# Reading a nanobody interface through its mutants

The starting design is a 115-residue nanobody (VHH) modelled against a largely helical patch of the SAV-6107-like HEPN domain-containing protein from Parenemella sanctibonifatiensis. Every structure and change in binding described here is a computational prediction, not an observation.

Target sequence: MMANSDPEARHRIDGLLWEADQVRSVAQRHLRAYAAAVAVGDLVLTARLPGHRPGAIPLSRIWRVLCRVAPEYAEWGLFFDSLTGRHREVLDGAQPSSREADDLLRDATSFRDRVVARLHHPAYRGRQLSEQRRRLASLGW

Starting design: QVQLQESGGGLVQPGGSLRLSCAASGSSISDYRMGWYRQPPGKQREWVATIFTDGDIIYADSVKGRFAISRDNAKNTVYLQMNDLKPEDTAVYYCNAFRGRRTSWGQGTQVTVSS

Backbone model:
């Protein structure tokens, strides 16, 4: 049983994704999309690590921890881990392209959808893993 | 772009060992995140192990303690040492390399574990 899927956490994730879709700034879209992905990762970690609090694990480690404790999400974790350096560059003023930011928003949204579906219905794991692999394959994974 | 070729697969009895190799060409692997994946018969490809550019290593739970990934930058090669093999380890094993949001895949090597 998931340790409270916290409607507050879900609303926060949805809000970040909505804001990323609405902002004019491409950099802000990228930053908010990545933050949404992190919040989704934190939701999974809350379910798997008793006592975990959002933000307790630094960005440099969160995705590798996710892979270890929730291996069904390892391909998502490896993907977002690869973007941690880029996220820092954008925080420091790098300008992503519109395609880059839009792709990240789509990817964060897909990750949110995957996690939410699985937390409610673990019995559908096999089908959801197949869909996850197809989506990651389209990203070159 | 790096090109990858796996080798070392074969037929082995349960409890046995194999060492897979992934030879890279076209680029040095030292700056790549390298990984192993496998596709069991009739199933989707699944992640096995990753070695990161900083030397950190992670494994799927199903292989932890039995498999070891390593790299030899001088030989431009990544290895997967597989010990205590089980029938469920039967699969085509793929190496991959990741750098700059791009992934390169090898063509795969067959591992069959059967009595």
């Amino acid at each position: 049983m998931m340790a409270n899927s916290d409607p507050e956490a879900r609303h926060r994730i949805d809000g970040l994704l909505w804001e990323a879709d609405q902002v004019r700034s491409v950099a802000q879209r990228h930053l908010r999309a990545y933050a949404a992905a992190v919040a989704v990762g934190d939701l999974v970690l809350t379910a798997r690590l008793p006592g975990h609090r959002p933000g307790a694990i630094p960005l440099s480690r969160i995705w590798r921890v996710l892979c270890r404790v929730a291996p069904e999400y390892a391909e998502w974790g490896l993907f977002f881990d690869s973007l941690t350096g880029r996220h820092r560059e954008v925080l420091d003023g790098a300008q992503p392209s519109s395609r880059e930011a839009d792709d990240l928003l789509r990817d964060a949204t897909s990750f949110r959808d995957r996690v939410v579906a699985r937390l409610h219905h673990p019995a559908y794991r096999g089908r959801q893993l197949s869909e996850q692999r197809r989506r990651l394959a389209s990203l070159g994974w | 772009q790096v090109q990858l070729q796996e080798s070392g697969g074969g037929l082995v009895q349960p409890g046995g060992s194999l060492r897979l190799s992934c030879a890279a060409s076209g680029s040095s692997i030292s700056d790549y995140r390298m990984g192993w994946y496998r596709q069991p018969p009739g199933k989707q490809r699944e992640w096995v192990a990753t070695i990161f550019t900083d030397g950190d290593i992670i494994y799927a739970d199903s292989v932890k303690g039995r498999f070891a990934i390593s790299r030899d930058n001088a030989k431009n090669t990544v290895y997967l040492q597989m010990n205590d093999l089980k029938p469920e380890d039967t699969a085509v094993y793929y190496c991959n390399a990741f750098r700059g949001r791009r992934t390169s895949w090898g063509q795969g090597t067959q591992v069959t574990v059967s009595s």

Numbering is sequential along each chain, not by an antibody scheme. The binder surrounds target L78 with R33 from CDR1, framework W47, and T50 and F52 from CDR2. Binder D54 and D56 form salt bridges with target R64, and D56 also reaches target R68. In CDR3, F98 rests against target S82 and W141. Each mutant is compared with the parent sequence, the best design up to that point.

## D54→R/I57→D

With D54→R/I57→D, the binder is predicted to bind less readily. The salt bridge from binder position 54 to target R64 gives way to a glancing contact between like charges, a plausible cost. Binder position 57 also loses its backbone hydrogen bond to target R68, and contacts with target W141 fall away.

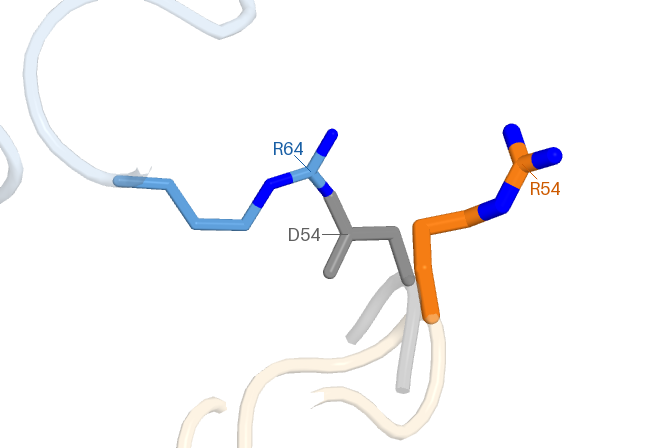
D54→R near target R64, with the old binder overlaid on the new pose; the old side chain is gray, the new one orange and the target blue. Only one of the repeated predictions is pictured each time, with dashes for its possible hydrogen bonds; a bond that most other predictions lack is treated as absent in the text.

## D54→G/R101→Y

In mutant D54→G/R101→Y, computed binding is greatly diminished. No reliable placement emerges, so new contacts cannot be read. Glycine has no carboxylate to offer target R64, while binder R101 only grazes target L83 in the parent sequence.

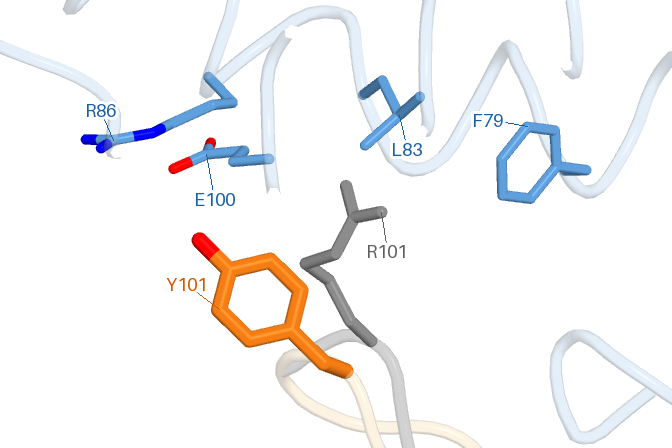
R101→Y overlaid on the parent's pose, near target F79, L83, R86 and E100.

## S28→P/F98→I

Predicted affinity following S28→P/F98→I turns out lower. Binder position 28 stays off the interface. The smaller I98 only brushes target S82 and misses W141, both of which the phenylalanine ring covers. That loss may outweigh a new salt bridge between binder R33 and target D81.

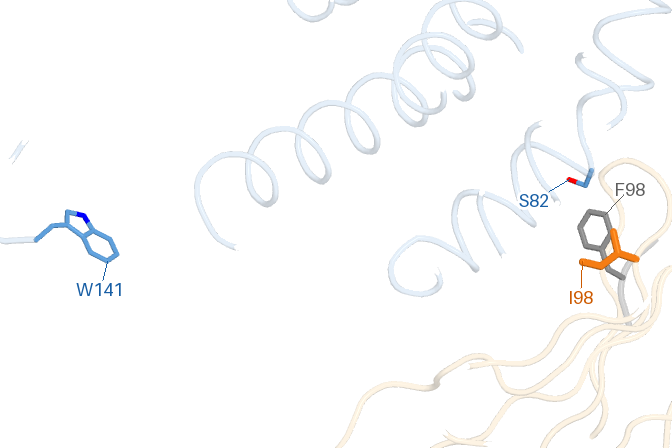
F98→I beside target S82 and W141.

## R33→E/I57→F/R101→S

The R33→E/I57→F/R101→S mutant's modelled grip is far looser than before. Its position on the target is uncertain. In the parent sequence, binder R33 donates a hydrogen bond to the backbone of target L78, which glutamate cannot do, but the other substitutions may contribute too.

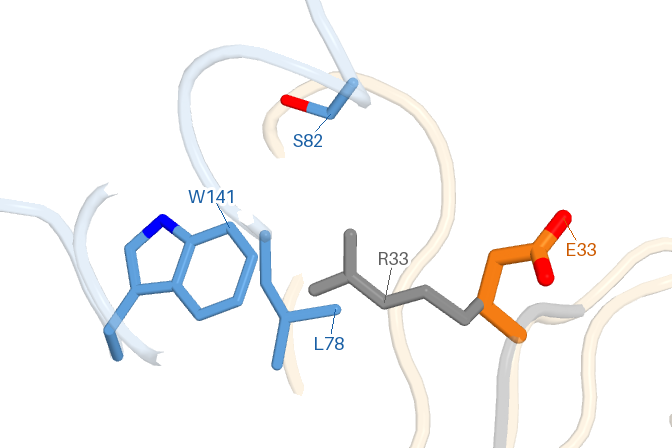
R33→E overlaid on the parent's pose, near target L78, S82 and W141.

## D54→W/R101→E

Carrying D54→W/R101→E, the binder is expected to bind much less readily. No trustworthy pose results. As in D54→G/R101→Y, the acid facing target R64 and the CDR3 arginine disappear together, so their effects cannot be separated.

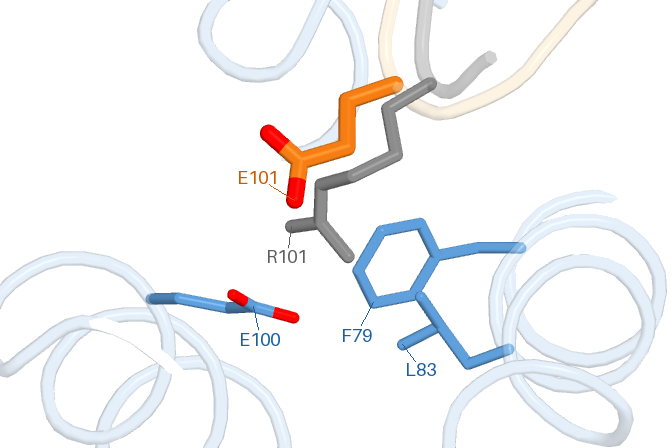
R101→E overlaid on the parent's pose, near target F79, L83 and E100.

## R33→H/D56→E/R102→D

Mutant R33→H/D56→E/R102→D shows greatly enhanced binding in the model and becomes the parent sequence. Where binder R33 meets target L78 and W141, the compact H33 instead hydrogen-bonds to target D81 and nestles against D81 and S82. The longer binder E56 bridges target R61 and R64 in place of R64 and R68. Binder position 102 has no lasting contact in either form.

The nanobody also settles differently. Binder Y37 gains target L78, F52 gains target D81 and F98 gains target E75, while framework links to target R133 and W141 are lost. The gain may reflect this whole rearrangement, and no single substitution can claim it.

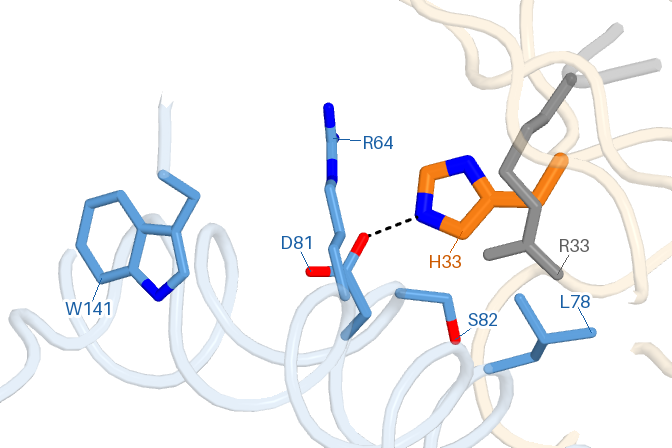
R33→H among target R64, L78, D81, S82 and W141.

## T50→N/F52→Y/D54→I

Computed affinity following T50→N/F52→Y/D54→I turns out far lower. The binder finds no dependable seat. In the parent sequence, binder T50 and F52 lie against target L78 and D54 pairs with target R64. Making the first two more polar and the third hydrophobic probably mismatches both partners.

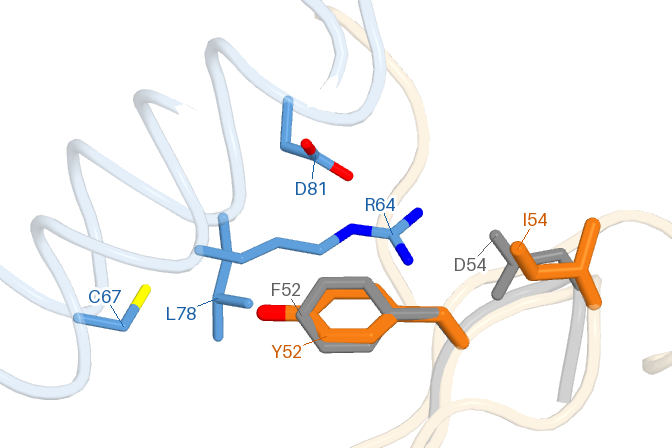
F52→Y and D54→I overlaid on the parent's pose, near target R64, C67, L78 and D81.

## I29→V/F98→Y

The I29→V/F98→Y mutant's predicted grip is tighter than before, and both substitutions are carried forward. Binder position 29 remains away from the target. Binder Y98 keeps the ring's contacts with target L78 and F79 but gives up E75. These contacts do not explain the gain.

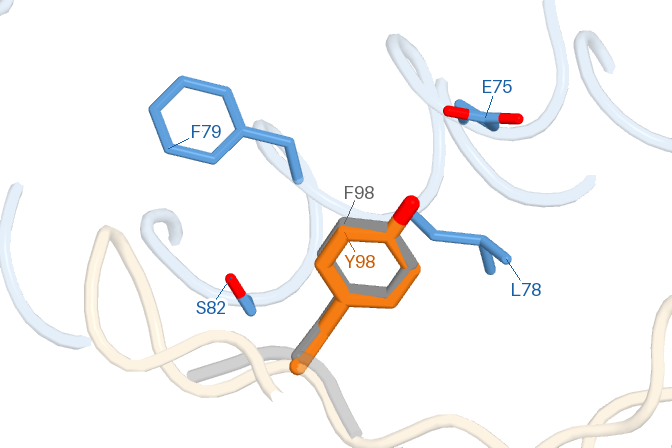
F98→Y beside target E75, L78, F79 and S82.

## S28→P/Y98→I/T103→S

With S28→P/Y98→I/T103→S, the modelled binder binds more readily, making this the parent sequence. Binder positions 28 and 103 do not engage the target before or after. Binder I98 keeps target L78 but loses F79, and binder Y37 leaves L78, so contacts again offer no explanation.

Notice that P28 and I98 together weaken predicted binding in the starting design. The same residues can evidently fare differently in another sequence and pose.

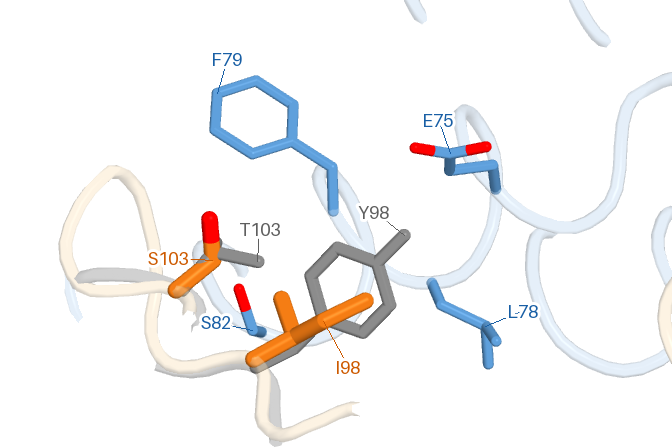
Y98→I and T103→S, with target E75, L78, F79 and S82.

## P28→I/E56→D/I98→F

In mutant P28→I/E56→D/I98→F, expected binding is sharply diminished. Binder position 28 still has no partner, and F98 adds target E75 to its contact with L78. The shorter binder D56 holds target R64 but no longer R61, suggesting that reach matters as well as charge.

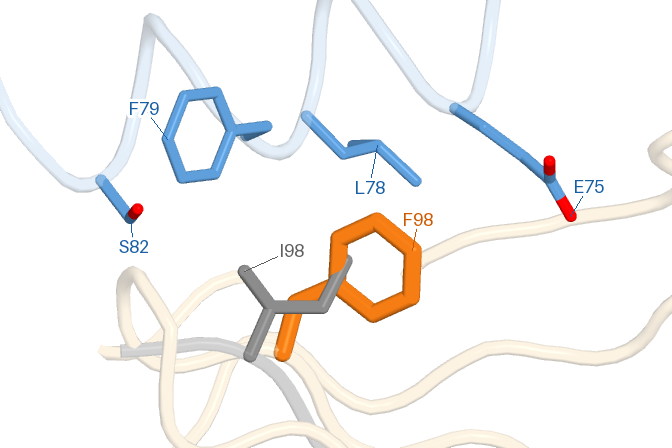
I98→F beside target E75, L78, F79 and S82.

## T50→M/I58→T/G100→E

Modelled affinity following T50→M/I58→T/G100→E turns out much lower. No convincing complex forms. In the parent sequence, binder T50 touches target L78, I58 lies against target C67 and R68, and the G100 backbone hydrogen-bonds to target S82. Crowding at binder position 50 or 100, or lost hydrophobic surface at 58, could be responsible.

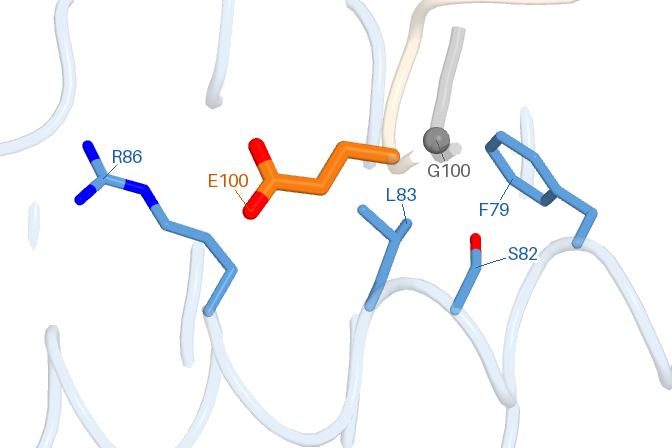
G100→E overlaid on the parent's pose, near target F79, S82, L83 and R86.

## H33→N/E56→D/I98→F

The H33→N/E56→D/I98→F mutant's computed grip is much looser than before. Binder N33 loses histidine's hold on target D81 and only skims S82. Binder F98 keeps target L78, D56 again misses target R61, and W105 leaves target E75. Two steep declines now share E56→D/I98→F, which casts suspicion on that pair without isolating either member.

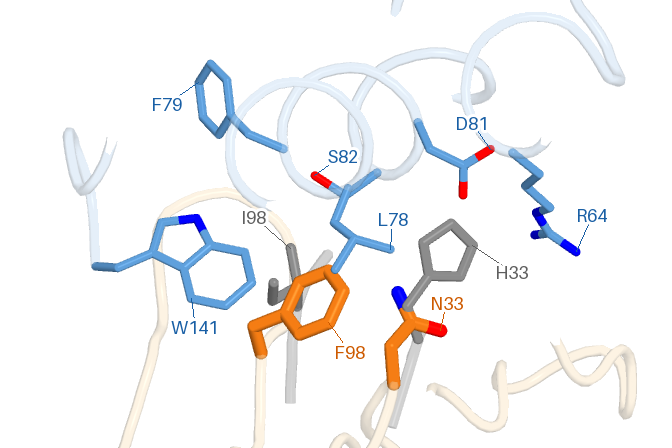
I98→F and H33→N among target R64, L78, F79, D81, S82 and W141.

## T50→K/D54→W/R99→Y

Carrying T50→K/D54→W/R99→Y, the binder is predicted to bind far less readily. Binder K50 trades target L78 for a salt bridge with E75, W54 lies against target R64 and L78 without the former charge pairing, and Y99 presses more closely on target S82.

The nanobody moves, breaking the hydrogen bond from binder H33 to target D81 and the salt bridge from binder R45 to target E75. The new contacts apparently cannot replace those they displace.

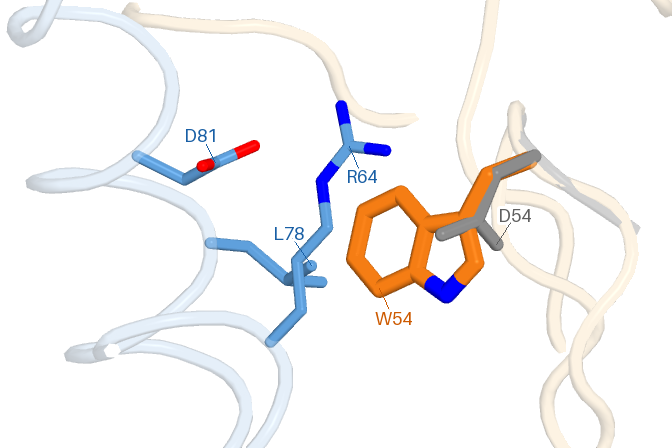
D54→W near target R64, L78 and D81, with the old binder overlaid on the new pose.

## H33→R/E56→W/G100→Q

Mutant H33→R/E56→W/G100→Q has strongly diminished binding in the model. Binder R33 returns to the backbone of target L78 and forms a salt bridge with D81. Binder W56 rests against target R64 and R68, forfeiting glutamate's salt bridges, while Q100 hydrogen-bonds to target E89 in place of glycine's backbone link to S82.

In the altered pose, binder F52 leaves target L78 and binder R45 leaves target E75. Lost charge pairing is a likely contributor.

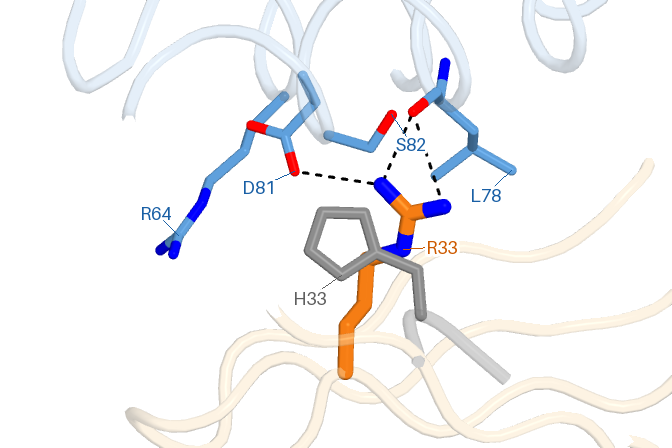
H33→R among target R64, L78, D81 and S82.

## D54→N/I58→M/Y59→R

Predicted affinity following D54→N/I58→M/Y59→R turns out lower. Binder N54 keeps a hydrogen bond to target R64 but lacks the charge for a salt bridge. Binder M58 touches target R64 and R68 while abandoning C67, as does binder W47, and position 59 loses its faint contact with target R68. Binder R101 also comes near the like-charged target R106. Any of these could contribute.

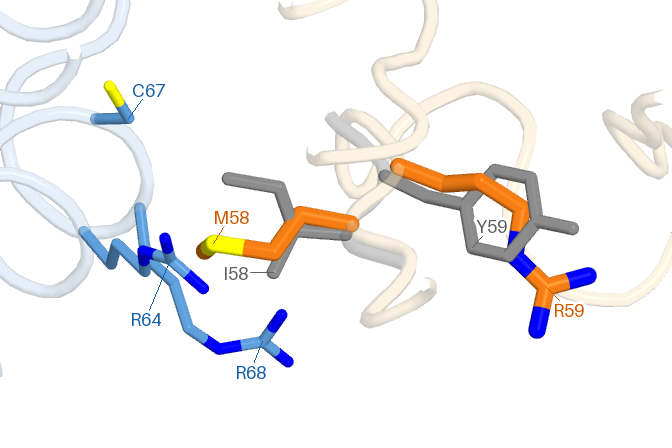
I58→M and Y59→R near target R64, C67 and R68.

## I98→T/R101→P

The I98→T/R101→P mutant's expected grip is about as tight as before, and the parent sequence is kept. Binder T98, branched like isoleucine, retains target L78 and adds F79. Binder P101 only grazes target F79 and drops arginine's salt bridges with target D103 and D107. Either those bridges contribute little or threonine compensates.

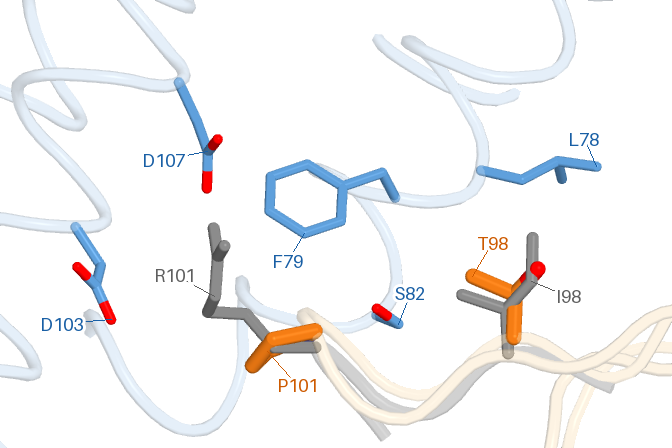
R101→P and I98→T, with target L78, F79, S82, D103 and D107.

## E56→S/G100→I

With E56→S/G100→I, the binder is computed to bind much less readily. Its placement is unresolved. Serine cannot supply binder E56's salt bridges to target R61 and R64, and isoleucine may hinder the close approach of the binder's backbone to target S82.

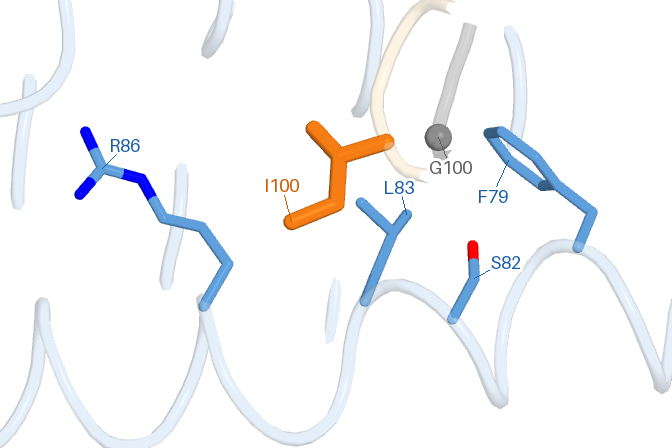
G100→I overlaid on the parent's pose, near target F79, S82, L83 and R86.

## The resulting design

The best design overall carries S28→P/I29→V/R33→H/D56→E/F98→I/R102→D/T103→S. It is predicted to bind far better than the start, with a confidently modelled interface.

Final design: QVQLQESGGGLVQPGGSLRLSCAASGSPVSDYHMGWYRQPPGKQREWVATIFTDGEIIYADSVKGRFAISRDNAKNTVYLQMNDLKPEDTAVYYCNAIRGRDSSWGQGTQVTVSS

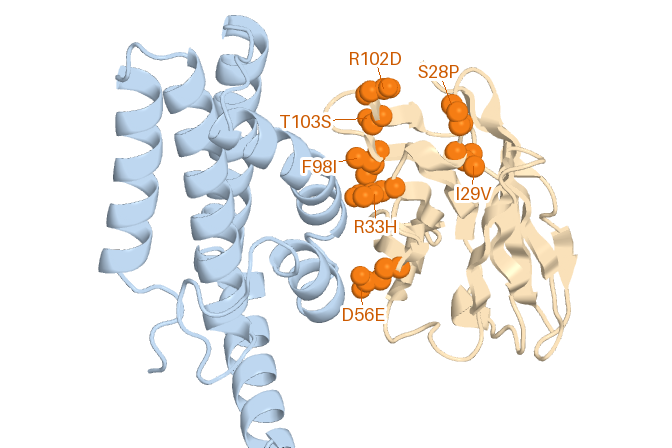
The whole final complex, with the target pale blue, the binder pale orange and side chains that differ from the start as orange spheres.

## What this target wants from a binder

The predictions favor acids facing target R61 and R64: aspartate at binder position 54 and the longer glutamate at 56. Target L78 is covered by binder T50, F52 and a branched residue at 98, either isoleucine or, alongside P101, threonine. Binder W47 and I58 provide hydrophobic contact with target C67.

Around this core, the models favor histidine at binder position 33 for target D81, glycine at 100 for a backbone bond to target S82, and framework R45 and W105 against target E75. The salt bridges of binder R101 appear less essential.

The changes to avoid are removing the CDR2 acids, shortening binder E56, or replacing binder H33, T50 or G100. Every mutant that does so has weaker predicted binding, although each also carries other substitutions, so these preferences remain inferences.